# Fitting a minibinder to ribosomal protein bL21

A tyrosine near the start of the target chain marks this site, offering both an aromatic ring to pack against and a hydroxyl for hydrogen bonding. The target is bL21, a protein of the bacterial large ribosomal subunit, and the binder is a helical minibinder of 73 residues. Every structure and outcome here comes from computation, with nothing measured in a laboratory.

Target sequence: MYAVIRIGGEQHLVRNEDVIQARKMTFAEGEKIKIDDVLLLCDGDEVSVGRPNLQGVSVDAEVRGHGKEKKIVVFKKKRRKGYSRKTGHRQQFTEIKILKIKGEVKDGS

Starting binder: GEEEEEERKELIKQIIKLGIKIMLKGFDKFEEKVRKKMKDEEEAEKKIEKQRKFLLSLISKAIEIINELEEDQ

Backbone model:
């Protein structure tokens, strides 16, 4: 079972038990959250698409922690520009575990 | 007529949904194959994640197309 959810303006393709990284959120580590901004559900043979959201579908998840991505070192073989040396900025993220995708009512068609 | 146009839009949506289903089933098999073949678990996970992001981009566009068909006016 797959779902496309939207968190913080980003979309994610998820299954039960997946761990994803989303833009940093203000929820505490260990906090359980419910995501109801679900754009698509695929339950085996049926695909339902929301307009823009599916009703009756939600995703239970748990915040596993927050962090920053590693800086990408400027390593280059050769490009003199574009990677400038100071490299990217470190993006903050919230790691979230998908506990259960709930809902099935809208089969759609 | 107007009914023919609605039937055509519905057919297009069904074809797109079928494509999404096929891609997701294909991703399950791709993931299984990559985990079986690749020795380095970290590299396998990177390859699987790259494919997942690619599929998400395609599915996101498909969702937009379906929603545009519903809003066309």
């Amino acid at each position: 079972m797959y779902a496309v959810i939207r968190i913080g303006g980003e979309q994610h393709l998820v299954r039960n038990e997946d761990v994803i990284q989303a833009r940093k959120m203000t929820f505490a580590e260990g906090e359980k959250i419910k995501i109801d901004d679900v754009l698509l559900l695929c339950d085996g043979d049926e695909v339902s698409v929301g307009r823009p959201n599916l009703q009756g579908v939600s995703v239970d998840a748990e915040v596993r922690g927050h962090g920053k991505e590693k800086k990408i070192v400027v390593f280059k073989k050769k490009r003199r520009k574009g990677y400038s040396r100071k490299t990217g900025h470190r993006q903050q993220f919230t790691e979230i575990k998908i506990l259960k995708i709930k809902g099935e009512v809208k089969d759609g068609s | 007529g107007e009914e023919e146009e609605e039937e055509r839009k519905e057919l297009i949506k069904q074809i797109i949904k079928l494509g999404i289903k096929i891609m997701l089933k294909g991703f399950d098999k791709f993931e299984e194959k990559v985990r079986k073949k690749m020795k380095d678990e970290e590299e396998a996970e990177k390859k699987i994640e790259k494919q997942r992001k690619f599929l998400l981009s395609l599915i996101s566009k498909a969702i937009e197309i379906i929603n545009e068909l519903e809003e066309d006016q």

That tyrosine, Y2, belongs to a patch of target strands that also carries the hydrophobic V4, L13, L40, C42, V47 and V49. Charged loop residues R15, D45 and R51 border the patch, and two binder helices lie against it. Each trial alters the best design so far and is compared with it.

## The hydrophobic patch and its surroundings

Q: Binder K13, in the first helix, has no steady contact with the target. What does K13I do?

A: The modelled interaction stays about the same, and the starting design is kept. Isoleucine finds no steady partner either, so its hydrophobic surface probably has nothing to bury against.

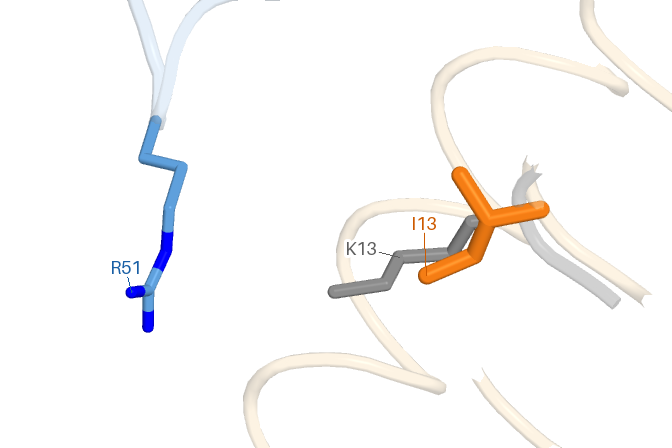
K13I near target R51, with the old side chain gray, the new one orange and target residues blue, as in all close-ups. Each close-up shows one of several predicted models, with close polar atoms joined by dashes; the discussion ignores those that don't recur across predictions.

Q: Binder I20, in the first helix, rests on target L40 and V47, while I63, in the second, meets V4, L40 and V49. How does I20V+I63W fare?

A: There is little change in the modelled interaction, and the pair is dropped. Valine keeps the same partners. Tryptophan leaves target V4 and L40, lies against L39, V49 and P52, and hydrogen-bonds to the backbone of L39, G50 and P52. Binder K17, I59 and N67 also gain contacts. Gains and losses may cancel, though the trial cannot separate the two substitutions.

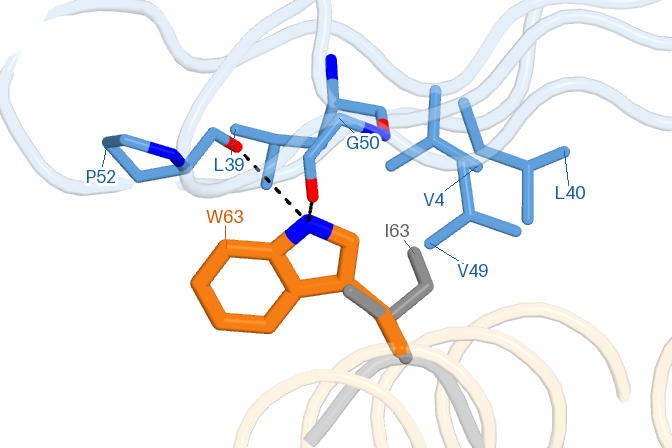
I63W with target V4, L39, L40, V49, G50 and P52.

Q: Binder K17, in the first helix, leans on target V47. What comes of K17Y?

A: The modelled interaction holds level, so lysine stays. The ring reaches target V49 as well as V47, but the carbon stem of lysine may already cover this spot adequately.

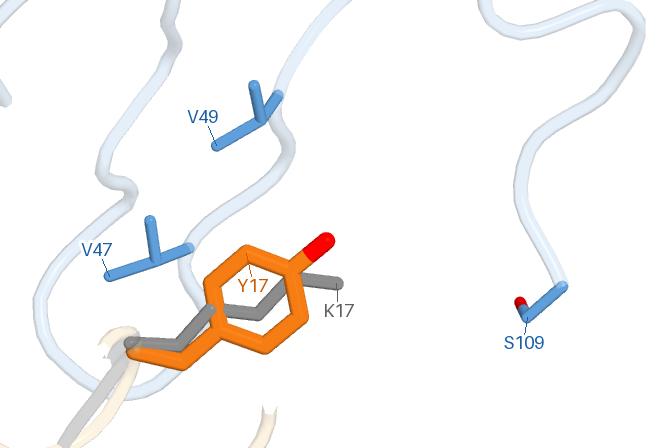
K17Y with target V47, V49 and S109.

## The face around target Y2

Q: Binder L24, in the first helix, nestles among target Y2, L13 and C42. What happens with L24K?

A: The modelled interaction is roughly unchanged, and the substitution is not adopted. Lysine still touches target Y2 and L13, but loses C42 and brings its charge near the positive R15. Binder I20 loses V47, F27 loses Y2, and D28 no longer hydrogen-bonds to Y2. The contacts do not explain why this costs so little.

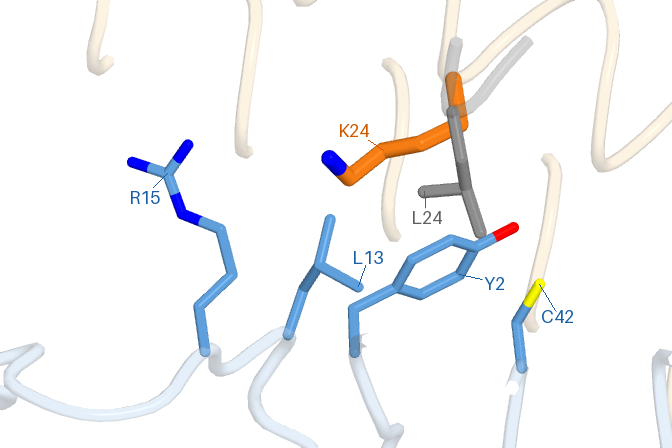
L24K with target Y2, L13, R15 and C42.

Q: Binder I20 covers target L40 and V47, next to L24 on Y2, L13 and C42. What follows from I20Q+L24Y?

A: The modelled interaction gets weaker, so both are discarded. Glutamine only grazes target Y2, L40 and V47, while the new tyrosine meets Y2 and R15 and gives up L13 and C42. Binder K21 picks up C42, but F27 and D28 lose hold of Y2. Poorer coverage of the hydrophobic patch is a plausible cause, although neither substitution can be blamed individually.

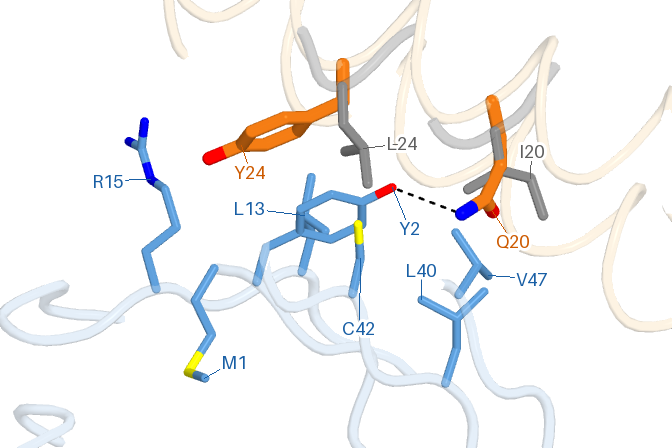
I20Q+L24Y with target Y2, L13, R15, L40, C42 and V47.

## The loops and the binder's ends

Q: Binder K25, in the first helix, just brushes target G44 and D45. Does K25N matter?

A: The modelled interaction hardly moves, and lysine remains. The shorter asparagine only skims target G44, suggesting that little depends on this position.

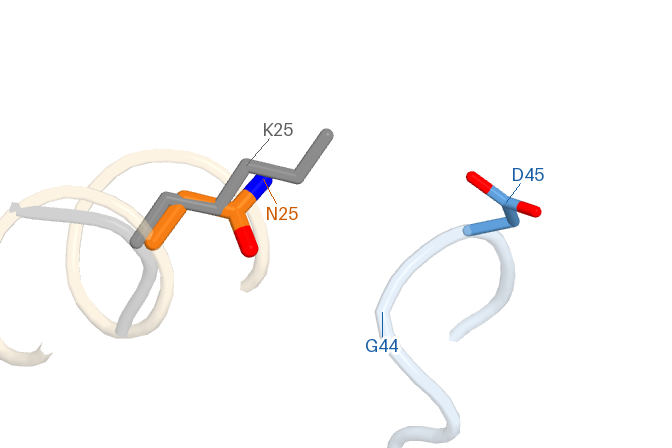
K25N with target G44 and D45.

Q: Binder E2, at the start of the first helix, has no steady target contact. Binder K21 lies against target D45 and hydrogen-bonds to its backbone. What does E2R+K21A do?

A: The modelled interaction gets stronger, and this becomes the best design so far. Binder R2 has no steady partner, while A21 still touches target D45 without the hydrogen bond. Alanine favors helices and might let the loop settle closer, or the charge reversal might act at a distance. The contacts offer no clear explanation, and the credit belongs to the pair.

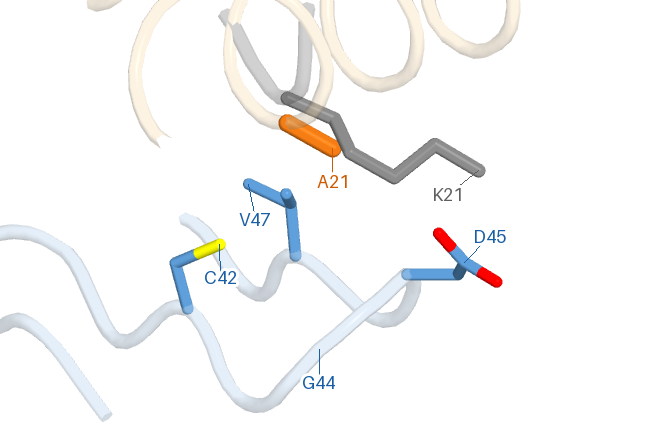
K21A with target C42, G44, D45 and V47.

Q: Binder N67, in the second helix, hydrogen-bonds to the backbone of target G50. How does N67R compare?

A: It leaves the modelled interaction much as it was and is set aside. Arginine keeps that bond and adds both packing and a backbone hydrogen bond at target P52. The cost of ordering a long, flexible side chain may offset these additions.

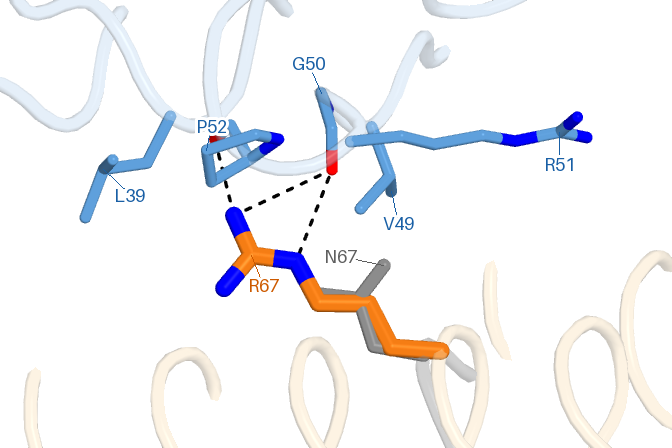
N67R with target L39, V49, G50, R51 and P52.

Q: In the best design so far, binder K25 forms a salt bridge with target D45. What about K25R?

A: No real difference appears in the modelled interaction, so K25 stays. Arginine makes the same bridge. Since asparagine was also tolerated in the earlier design, this position seems permissive.

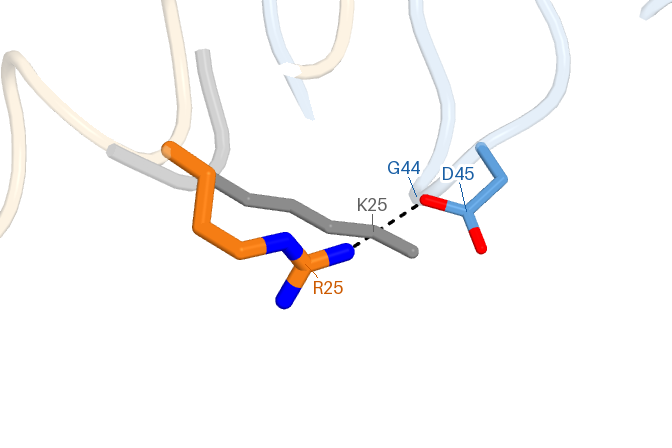
K25R with target G44 and D45.

Q: Binder D72, at the end of the second helix, has no steady target contact. What is the effect of D72Q?

A: A stronger modelled interaction results, and Q72 is carried forward. Glutamine makes no steady contact either, so the interface gives no direct reason. Removing a negative charge from the C-terminal end of a helix may stabilize it, but that is conjecture.

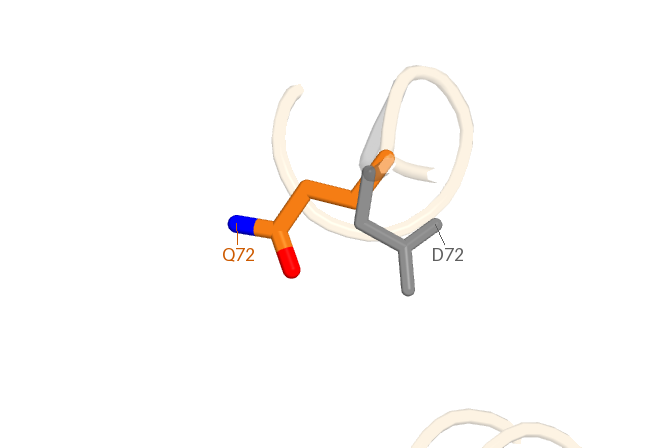
D72Q, with no target residue close enough to be drawn.

## Along the second helix

Q: Binder I59 sits against target L13. What does I59F bring?

A: The modelled interaction is about as strong as before, and isoleucine is retained. Phenylalanine touches the same leucine and gains no other partner, so its extra bulk probably goes unused.

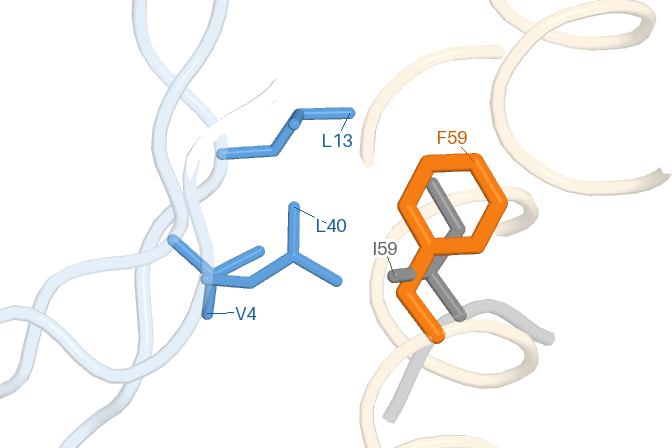
I59F with target V4, L13 and L40.

Q: Binder E70 lies along target R51 and forms a salt bridge with it. What happens with E70R?

A: The modelled interaction strengthens, and R70 joins the best design so far. Arginine hydrogen-bonds to the backbone of target V49 and G50 and packs against V49 and R51. Binder K13 also no longer sits close to the like-charged R51. R70 is itself near that positive charge, but its reach and its ability to donate hydrogen bonds to backbone carbonyls apparently outweigh both the repulsion and the lost bridge.

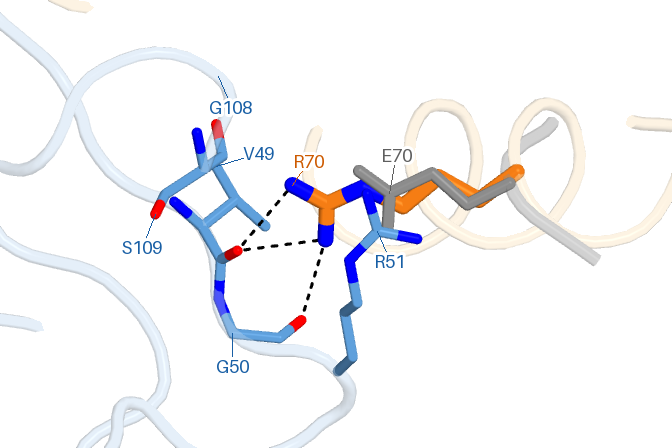
E70R with target V49, G50, R51, G108 and S109.

## Around target L13 and V4

Q: Binder L24 still contacts target Y2, L13 and C42. How does L24I perform?

A: Little separates the two in the modelled interaction, and leucine stays. Isoleucine keeps target Y2 and C42 but loses L13, which binder L55 now touches, while binder I63 slips off V4. The packing seems to redistribute without net benefit.

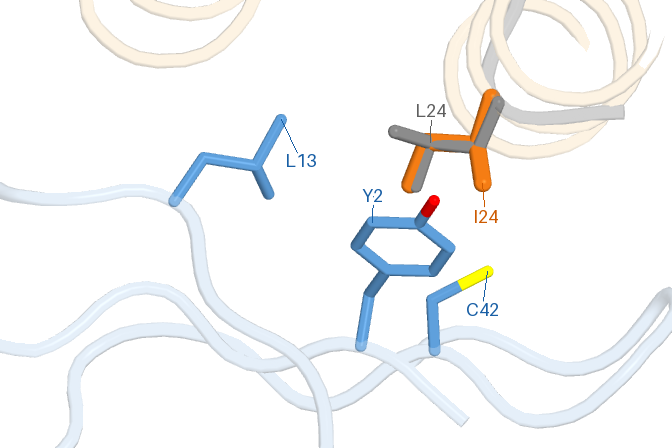
L24I with target Y2, L13 and C42.

Q: Binder I63 spans target V4, L40 and V49. What does I63L change?

A: The modelled interaction remains similar, so I63 is kept. Leucine holds target L40 and V49 but misses V4. The tryptophan tried earlier also lost V4, which suggests that this contact is dispensable.

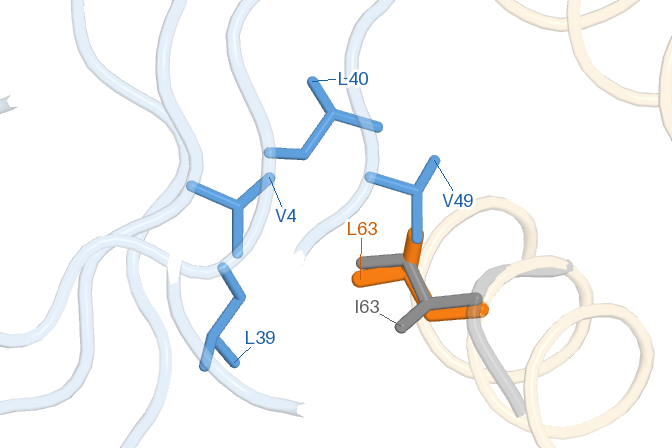
I63L with target V4, L39, L40 and V49.

Q: Binder R52, in the second helix, rests on target L13, hydrogen-bonds to its backbone and forms a salt bridge with D18, all while close to the like-charged R15. What comes of R52A?

A: The modelled interaction is essentially level, and the substitution is not taken up. Alanine makes only glancing contact with target L13, and binder L55 now packs there. That packing, together with relief of the repulsion from R15, may balance the lost bonds.

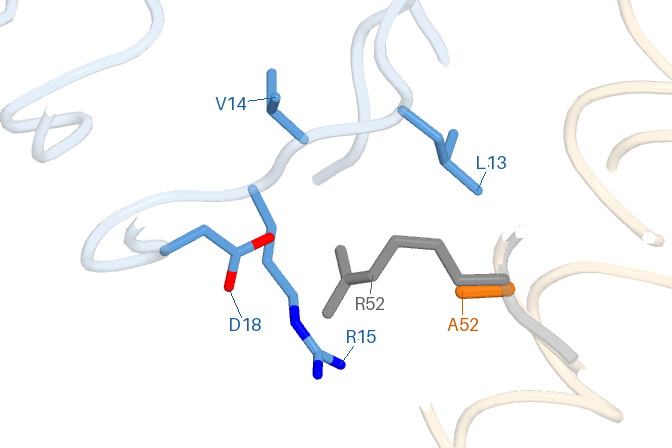
R52A with target L13, V14, R15 and D18.

Q: Binder L55, in the second helix, only lightly touches target L13. Does L55M make a difference?

A: The modelled interaction shows no clear shift, and L55 remains. Methionine has no steady target contact, and there was probably little here to lose.

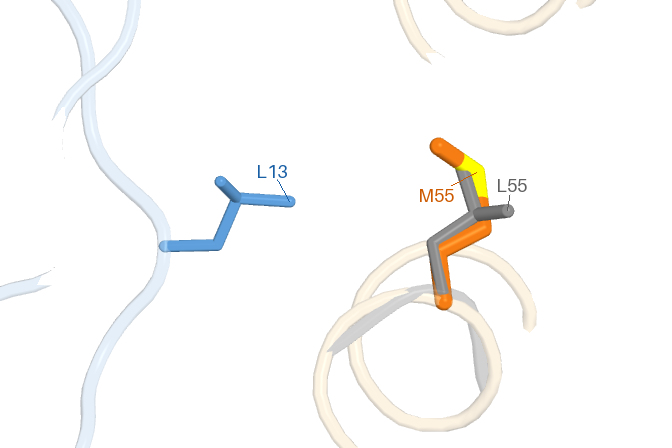
L55M with target L13.

## The whole interface

The best design overall carries E2R+K21A+E70R+D72Q. Its modelled interaction is far stronger than that of the starting design, and its interface is predicted with confidence.

Final binder: GREEEEERKELIKQIIKLGIAIMLKGFDKFEEKVRKKMKDEEEAEKKIEKQRKFLLSLISKAIEIINELREQQ

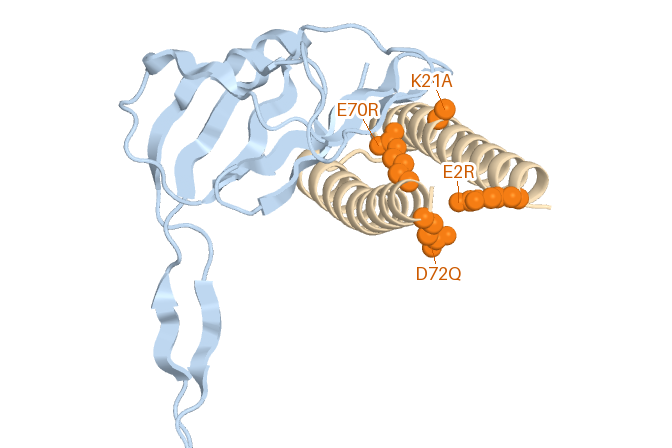
The final complex, with the target pale blue, the binder pale orange and side chains that differ from the start shown as orange spheres.

The predictions favor hydrophobic coverage of the target's strands. Binder I20 covers L40, L24 meets Y2, L13 and C42, L56 and I59 share L13, and I63 and I66 share V49. Medium aliphatic side chains suffice, and larger rings at binder positions 17 and 59 bring no predicted gain. Binder F27 and D28 hold target Y2, D28 and E31 pair with R15, and S60 hydrogen-bonds to Q11. These residues, like L56 and I66, are never substituted, so their importance is inferred from contacts alone.

At the edges, the predictions favor arginine at binder position 70, where it reaches the backbone of target V49 and G50. They also favor alanine at 21 together with arginine at 2, and glutamine at 72, for reasons that remain uncertain. Binder positions 25, 52 and 67 tolerate the changes tried. The combination to avoid is a polar glutamine at 20 with a bulky tyrosine at 24, which loosens the packing around target Y2 and L40 and weakens the modelled interaction.